# Shaping an antibody interface against an acyl carrier protein

Target, an acyl carrier protein from Bdellovibrionota: MVQEELISKINVTLSEEFELPIEKLTSEAHLVDDLGLDSLDAVDMLVHIEDELGMKLDVEKVQHARTLGDIYKLIGEVSSDSN

Starting antibody Fv: VH: QVQLVQSGAEVKKPGSSVKVSCKASGYTFTSYRMHWVRQAPGQGLEWIGYILLVLDLTEYNQKFKDKATITADESTNTAYMELSSLRSEDTAVYYCARLGGRSAYWGQGTLVTVSS VL: DIQMTQSPSTLSASVGDRVTITCSASSSVKFLHWYQQKPGKAPKLLIYTASRLASGVPARFSGSGSGTEFTLTISSLQPDDFATYYCHQSSRHSQTFGQGTKVEVK

The site was largely helical and rich in acidic side chains. The heavy variable domain (VH) faced target Glu16, Glu17 and Glu19, along with the nonpolar Val12, Phe18 and Ile22. The light variable domain (VL) lay against the target stretch from Asp41 to Glu52. Residues are numbered sequentially along each chain, without an antibody numbering scheme.

All structures and outcomes here were predicted by a model, and experiments might show different effects. Each trial was compared with the parent sequence, meaning the best design up to that point.

## CDR-H3 and CDR-H1

Trial 1, VH Ser103Ala, was favored by the calculation. The serine in CDR-H3 had formed a hydrogen bond with target Glu19, whereas alanine simply rested against that residue. Glu19 also had polar partners in VH Arg98 and VH Tyr105, so the serine hydroxyl may have been dispensable. Alanine entered the parent sequence.

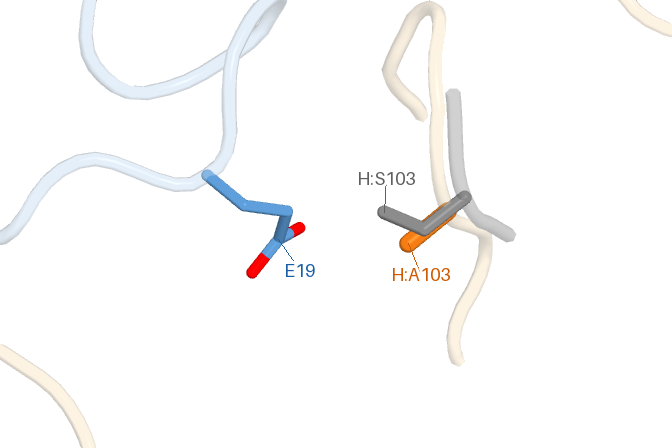
VH Ser103Ala beside target Glu19, with the old side chain in gray, the new one in orange and the target in blue. These views use one predicted model apiece and draw its polar contacts as dashes; the description keeps to bonds found in a majority of the models.

In trial 2, VH Ser31Trp was strongly disfavored. Serine at this CDR-H1 position had touched target Ile22, but with tryptophan the antibody could not be placed reliably on the target. There were thus no new contacts to explain the result, and the serine stayed.

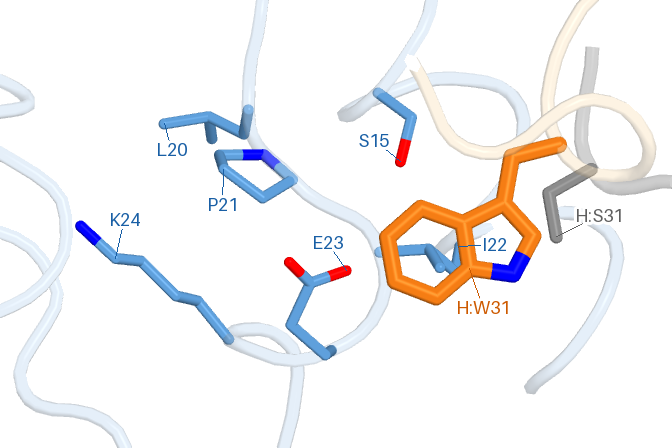
VH Ser31Trp laid onto the earlier pose, near target Ser15 and Leu20 through Lys24.

Trial 3 introduced VH Gly101Ser, which the calculation favored. Glycine had offered only a backbone hydrogen bond to target Glu17. Serine kept that bond, packed against Glu17 and added hydrogen bonds to target Glu17 and His48. A small hydroxyl group can both donate and accept, which probably suited a position between a carboxylate and a histidine ring. The change was carried forward.

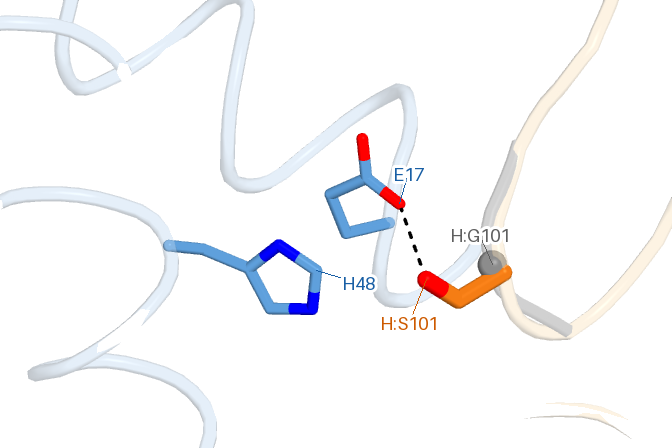
VH Gly101Ser with target Glu17 and His48.

Trial 4 combined VH Ser31Trp + Leu57Ser, and the pair was favored. In the parent sequence, VH Ser31 only grazed target Val12 and Ile22. Tryptophan spread across target Ser8, Asn11, Val12 and Ile22, plausibly shielding nonpolar surface with its broad ring. VH position 57, in CDR-H2, made no consistent target contact as either leucine or serine.

Both changes were kept, and neither could be credited alone. Tryptophan had fared very differently in trial 2, so its value apparently depended on VH Ser101, VH Ser57 or both.

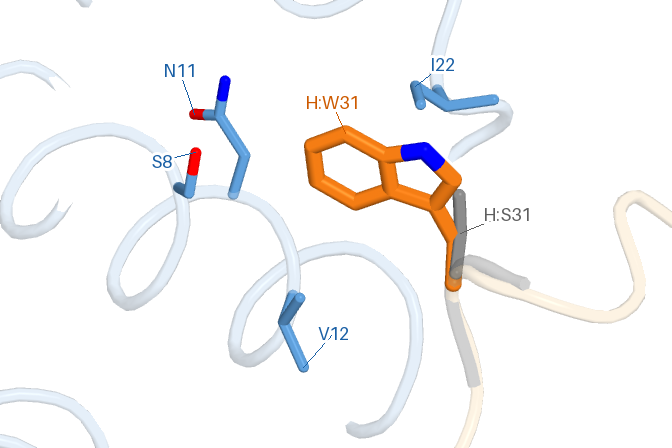
VH Ser31Trp with target Ser8, Asn11, Val12 and Ile22.

## The middle of CDR-H3

The calculation disfavored VH Ser101Arg in trial 5. Arginine retained the backbone bond to target Glu17, lay against target Glu17, Phe18, Asp44 and His48, and formed salt bridges with target Asp41 and Asp44. VH Leu55 also gained a contact with target Ser8. However, the serine's hydrogen bond to His48 disappeared, as did the bond from VH Tyr105 to target Glu19.

Those losses may have outweighed the new salt bridges, especially as both aspartates already had arginine partners in the parent sequence. Serine was retained.

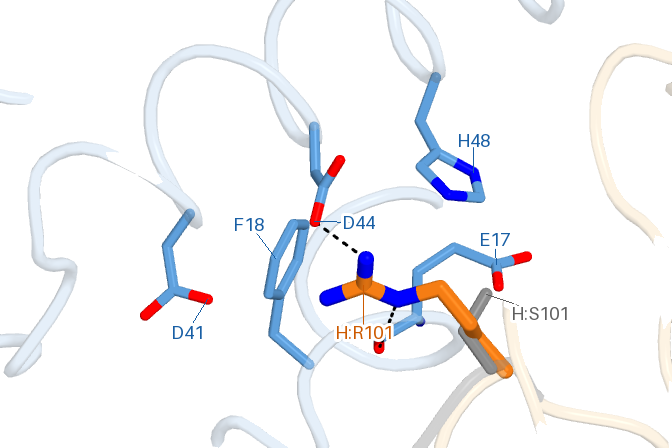
VH Ser101Arg among target Glu17, Phe18, Asp41, Asp44 and His48.

Trial 6, VH Ser101Ile + Arg102Tyr, was heavily disfavored and was discarded. No dependable model of the complex emerged. Isoleucine lacked the hydroxyl that had bonded to target Glu17 and His48. Tyrosine lacked the charge with which VH Arg102, lying against target Phe18, had paired with target Asp41. Either loss could have mattered, and the trial did not separate them.

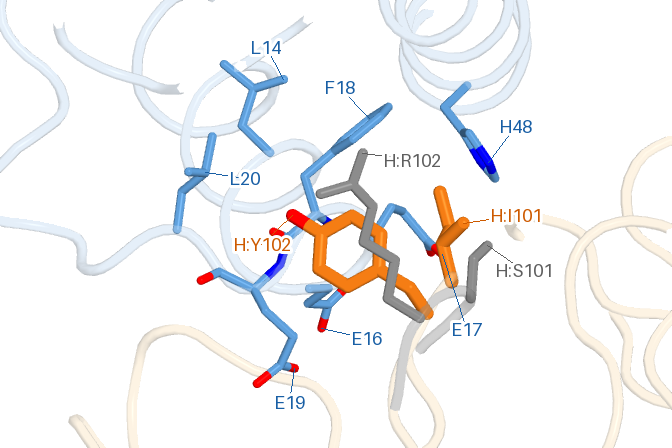
VH Ser101Ile + Arg102Tyr laid onto the earlier pose, with target residues including Glu17, Phe18 and His48.

Trial 7 made the reversion VH Ser101Gly, which was disfavored by a wide margin. It removed the side-chain hydrogen bonds to target Glu17 and His48 and left the antibody's placement uncertain. Glycine may also have made the loop more flexible.

This variant differed from that of trial 2 only by VH Ser57. Both paired VH Trp31 with VH Gly101 and both fared badly, suggesting that the tryptophan needed support from VH Ser101, which stayed in place.

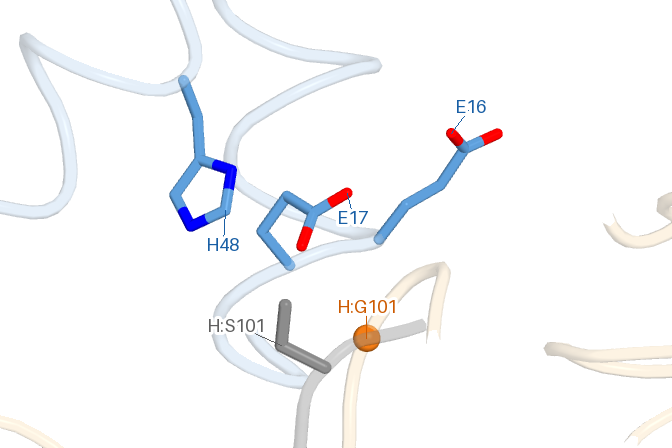
VH Ser101Gly with target Glu16, Glu17 and His48.

## VH contacts with the target glutamates

In trial 8, the calculation strongly disfavored VH Arg33Met. This CDR-H1 arginine had packed against target Glu16, made a backbone hydrogen bond to it and formed salt bridges with target Glu16 and Glu52. The methionine variant yielded no trustworthy structure. Methionine is long and flexible but neutral, so the missing charge was a likely cause. Arginine was kept.

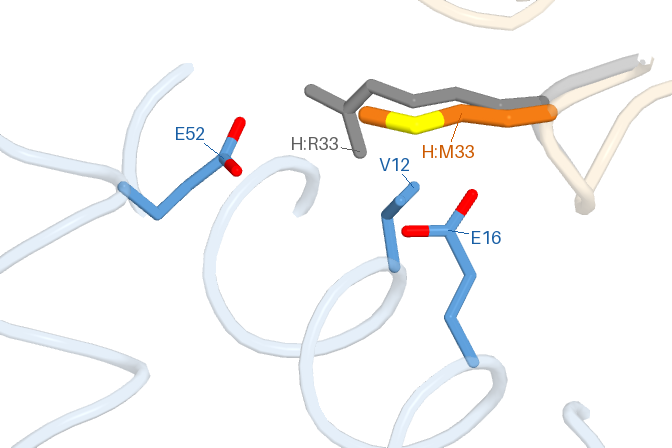
VH Arg33Met laid onto the earlier pose, near target Val12, Glu16 and Glu52.

VH Tyr105Arg, in trial 9, was also sharply disfavored. Tyrosine at the end of CDR-H3 had hydrogen bonded to target Glu19. Arginine could in principle have paired with that glutamate, but no reliable arrangement was found. Perhaps the aromatic ring helped position the loop, or another positive charge was unwelcome where VH Arg98 already engaged Glu19. The parent sequence stood.

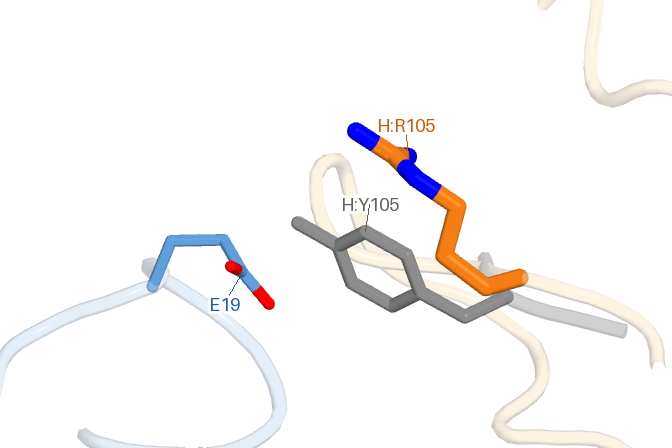
VH Tyr105Arg laid onto the earlier pose, beside target Glu19.

## The VL loops and neighboring CDR-H3

Trial 10 tested VL Phe31Ser, which the calculation strongly disfavored. The phenylalanine in CDR-L1 had rested on target Val47, His48 and Asp51, neighbors on one face of a helix. With serine, the complex could not be modeled with confidence. A short polar side chain probably could not replace the ring's packing surface, and the change was dropped.

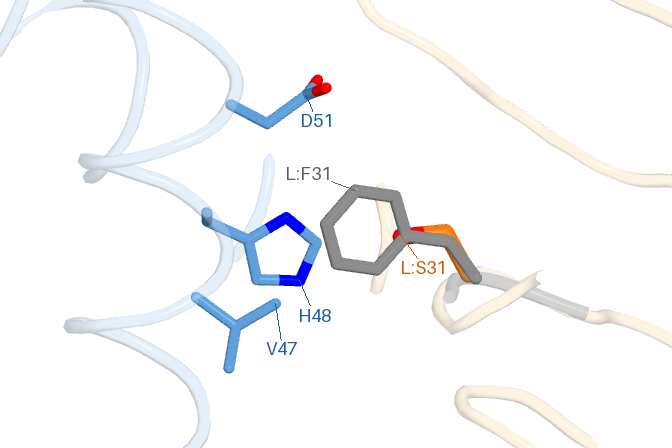
VL Phe31Ser laid onto the earlier pose, with target Val47, His48 and Asp51.

In trial 11, VL Ser91Gly was essentially neutral. Serine and glycine at this CDR-L3 position both merely brushed target Asp51, consistent with a side chain that contributed little to the interface. The parent sequence kept its serine.

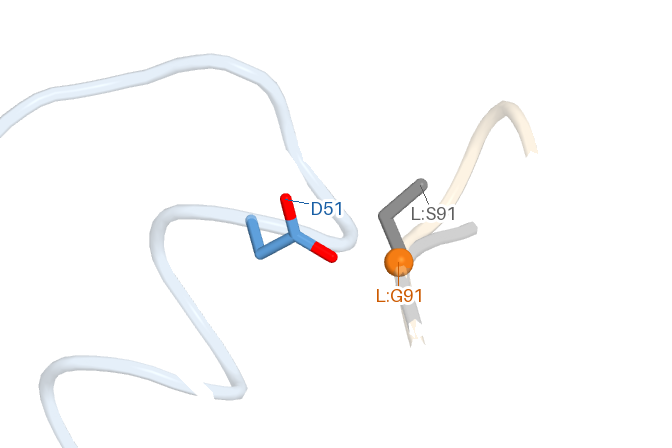
VL Ser91Gly beside target Asp51.

Trial 12, VH Ala103Trp, was heavily disfavored. Alanine had fitted against target Glu19, while the tryptophan variant had no well-defined placement. Since serine and alanine had both been accommodated, this part of CDR-H3 probably lacked room for a large ring. Alanine remained.

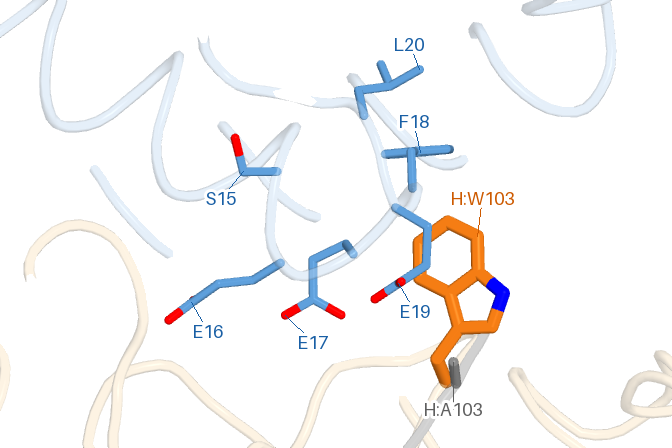
VH Ala103Trp laid onto the earlier pose, near target Ser15 through Leu20.

VL Phe31Tyr was disfavored in trial 13. Tyrosine preserved the packing against target Val47, His48 and Asp51 and added a hydrogen bond to Asp51. Meanwhile, VL Arg92 lost its backbone hydrogen bond to that same residue, so the new bond may have been a poor exchange. The penalty was smaller than with serine, in keeping with a useful role for the ring. Phenylalanine was retained.

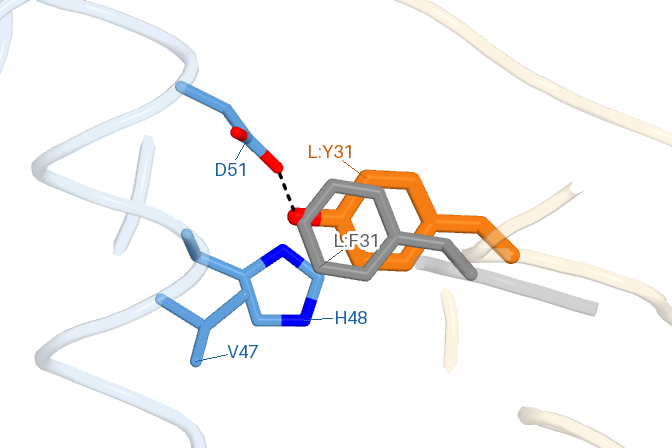
VL Phe31Tyr with target Val47, His48 and Asp51.

## Packing across the VH loops

In trial 14, VH Trp31Leu was strongly disfavored by the calculation. Tryptophan had covered target Ser8, Asn11, Val12 and Ile22. The leucine variant docked differently, with the new side chain against target Leu46 and Val59. Hydrophobic character alone was apparently insufficient to hold the original arrangement in this sequence, and the breadth of the ring may have mattered. Tryptophan stayed.

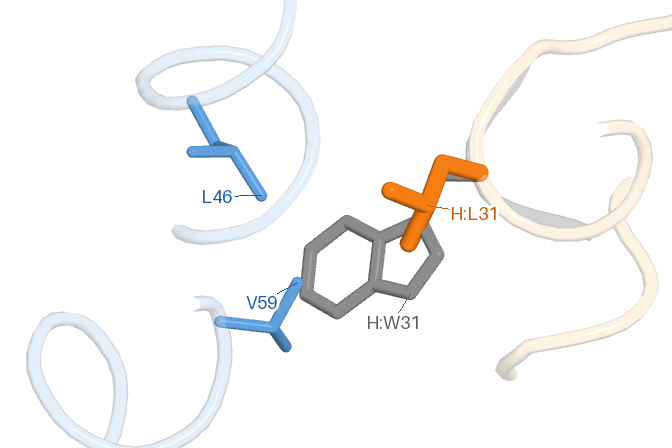
VH Trp31Leu with target Leu46 and Val59, the old binder laid onto the new pose.

Trial 15 paired VH Gly100Pro + Ser101Leu and was disfavored by a large margin. VH Gly100 had lightly touched target Glu16 and Glu17, and VH Ser101 had hydrogen bonded to target Glu17 and His48. The variant gave no dependable complex and was set aside. Proline restricts the backbone and leucine has no hydroxyl, so either change, or both, could have unsettled CDR-H3.

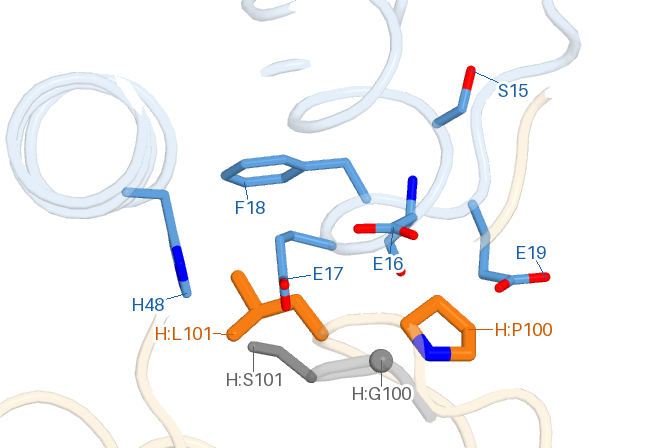
VH Gly100Pro + Ser101Leu laid onto the earlier pose, near target Ser15 through Glu19 and His48.

The calculation disfavored VH Leu55Ile in trial 16. Both side chains at this CDR-H2 position packed against target Lys9, so the contacts did not explain the difference. Isoleucine branches closer to the backbone, which might have suited the loop less well. Leucine was kept.

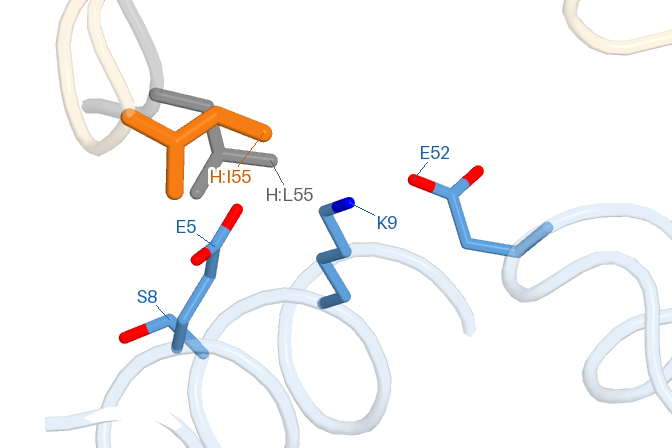
VH Leu55Ile with target Glu5, Ser8, Lys9 and Glu52.

## The whole interface

The best design came from trial 4 and carried VH Ser31Trp + Leu57Ser + Gly101Ser + Ser103Ala, with VL unchanged. The calculation favored it greatly over the starting antibody, and its interface was predicted with moderate confidence.

Final sequence: VH: QVQLVQSGAEVKKPGSSVKVSCKASGYTFTWYRMHWVRQAPGQGLEWIGYILLVLDSTEYNQKFKDKATITADESTNTAYMELSSLRSEDTAVYYCARLGSRAAYWGQGTLVTVSS VL: DIQMTQSPSTLSASVGDRVTITCSASSSVKFLHWYQQKPGKAPKLLIYTASRLASGVPARFSGSGSGTEFTLTISSLQPDDFATYYCHQSSRHSQTFGQGTKVEVK

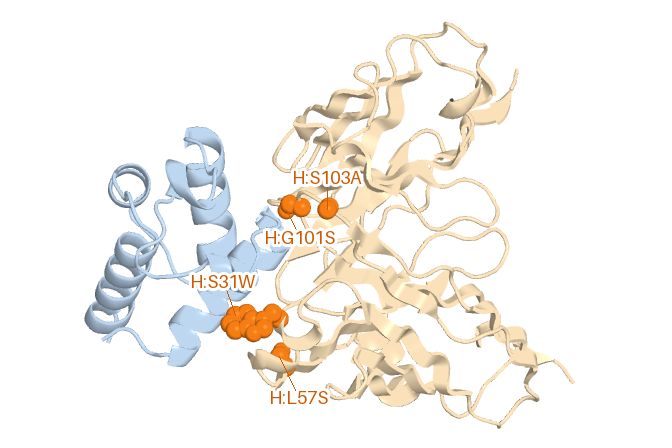
The final complex, with the target in pale blue, the binder in pale orange and the side chains that differ from the start as orange spheres.

The predictions favored a binder that met this acidic target with well-placed arginines. VH Arg33 paired with target Glu16 and Glu52, VH Arg98 with target Glu19, VH Arg102 with target Asp41, and VL Arg52 with target Asp41 and Asp44. Of these, only VH Arg33 was tested alone. In CDR-H3, the preferred residues were a small, hydrogen-bonding serine at VH 101, a compact alanine at VH 103 and a tyrosine at VH 105. Aromatic rings covered the helical surfaces: phenylalanine at VL 31, and tryptophan at VH 31 when accompanied by VH Ser101 and Ser57.

The predictions weighed against bulk at VH 103, loss of the serine at VH 101, loss of the charge at VH 33 and removal of the ring at either position 31. Even close substitutes, tyrosine at VL 31 and isoleucine at VH 55, were disfavored. So were extra arginines at VH 101 and VH 105, despite the target's negative charge, which suggested that a new interaction was worth having only if the surrounding hydrogen bonds survived.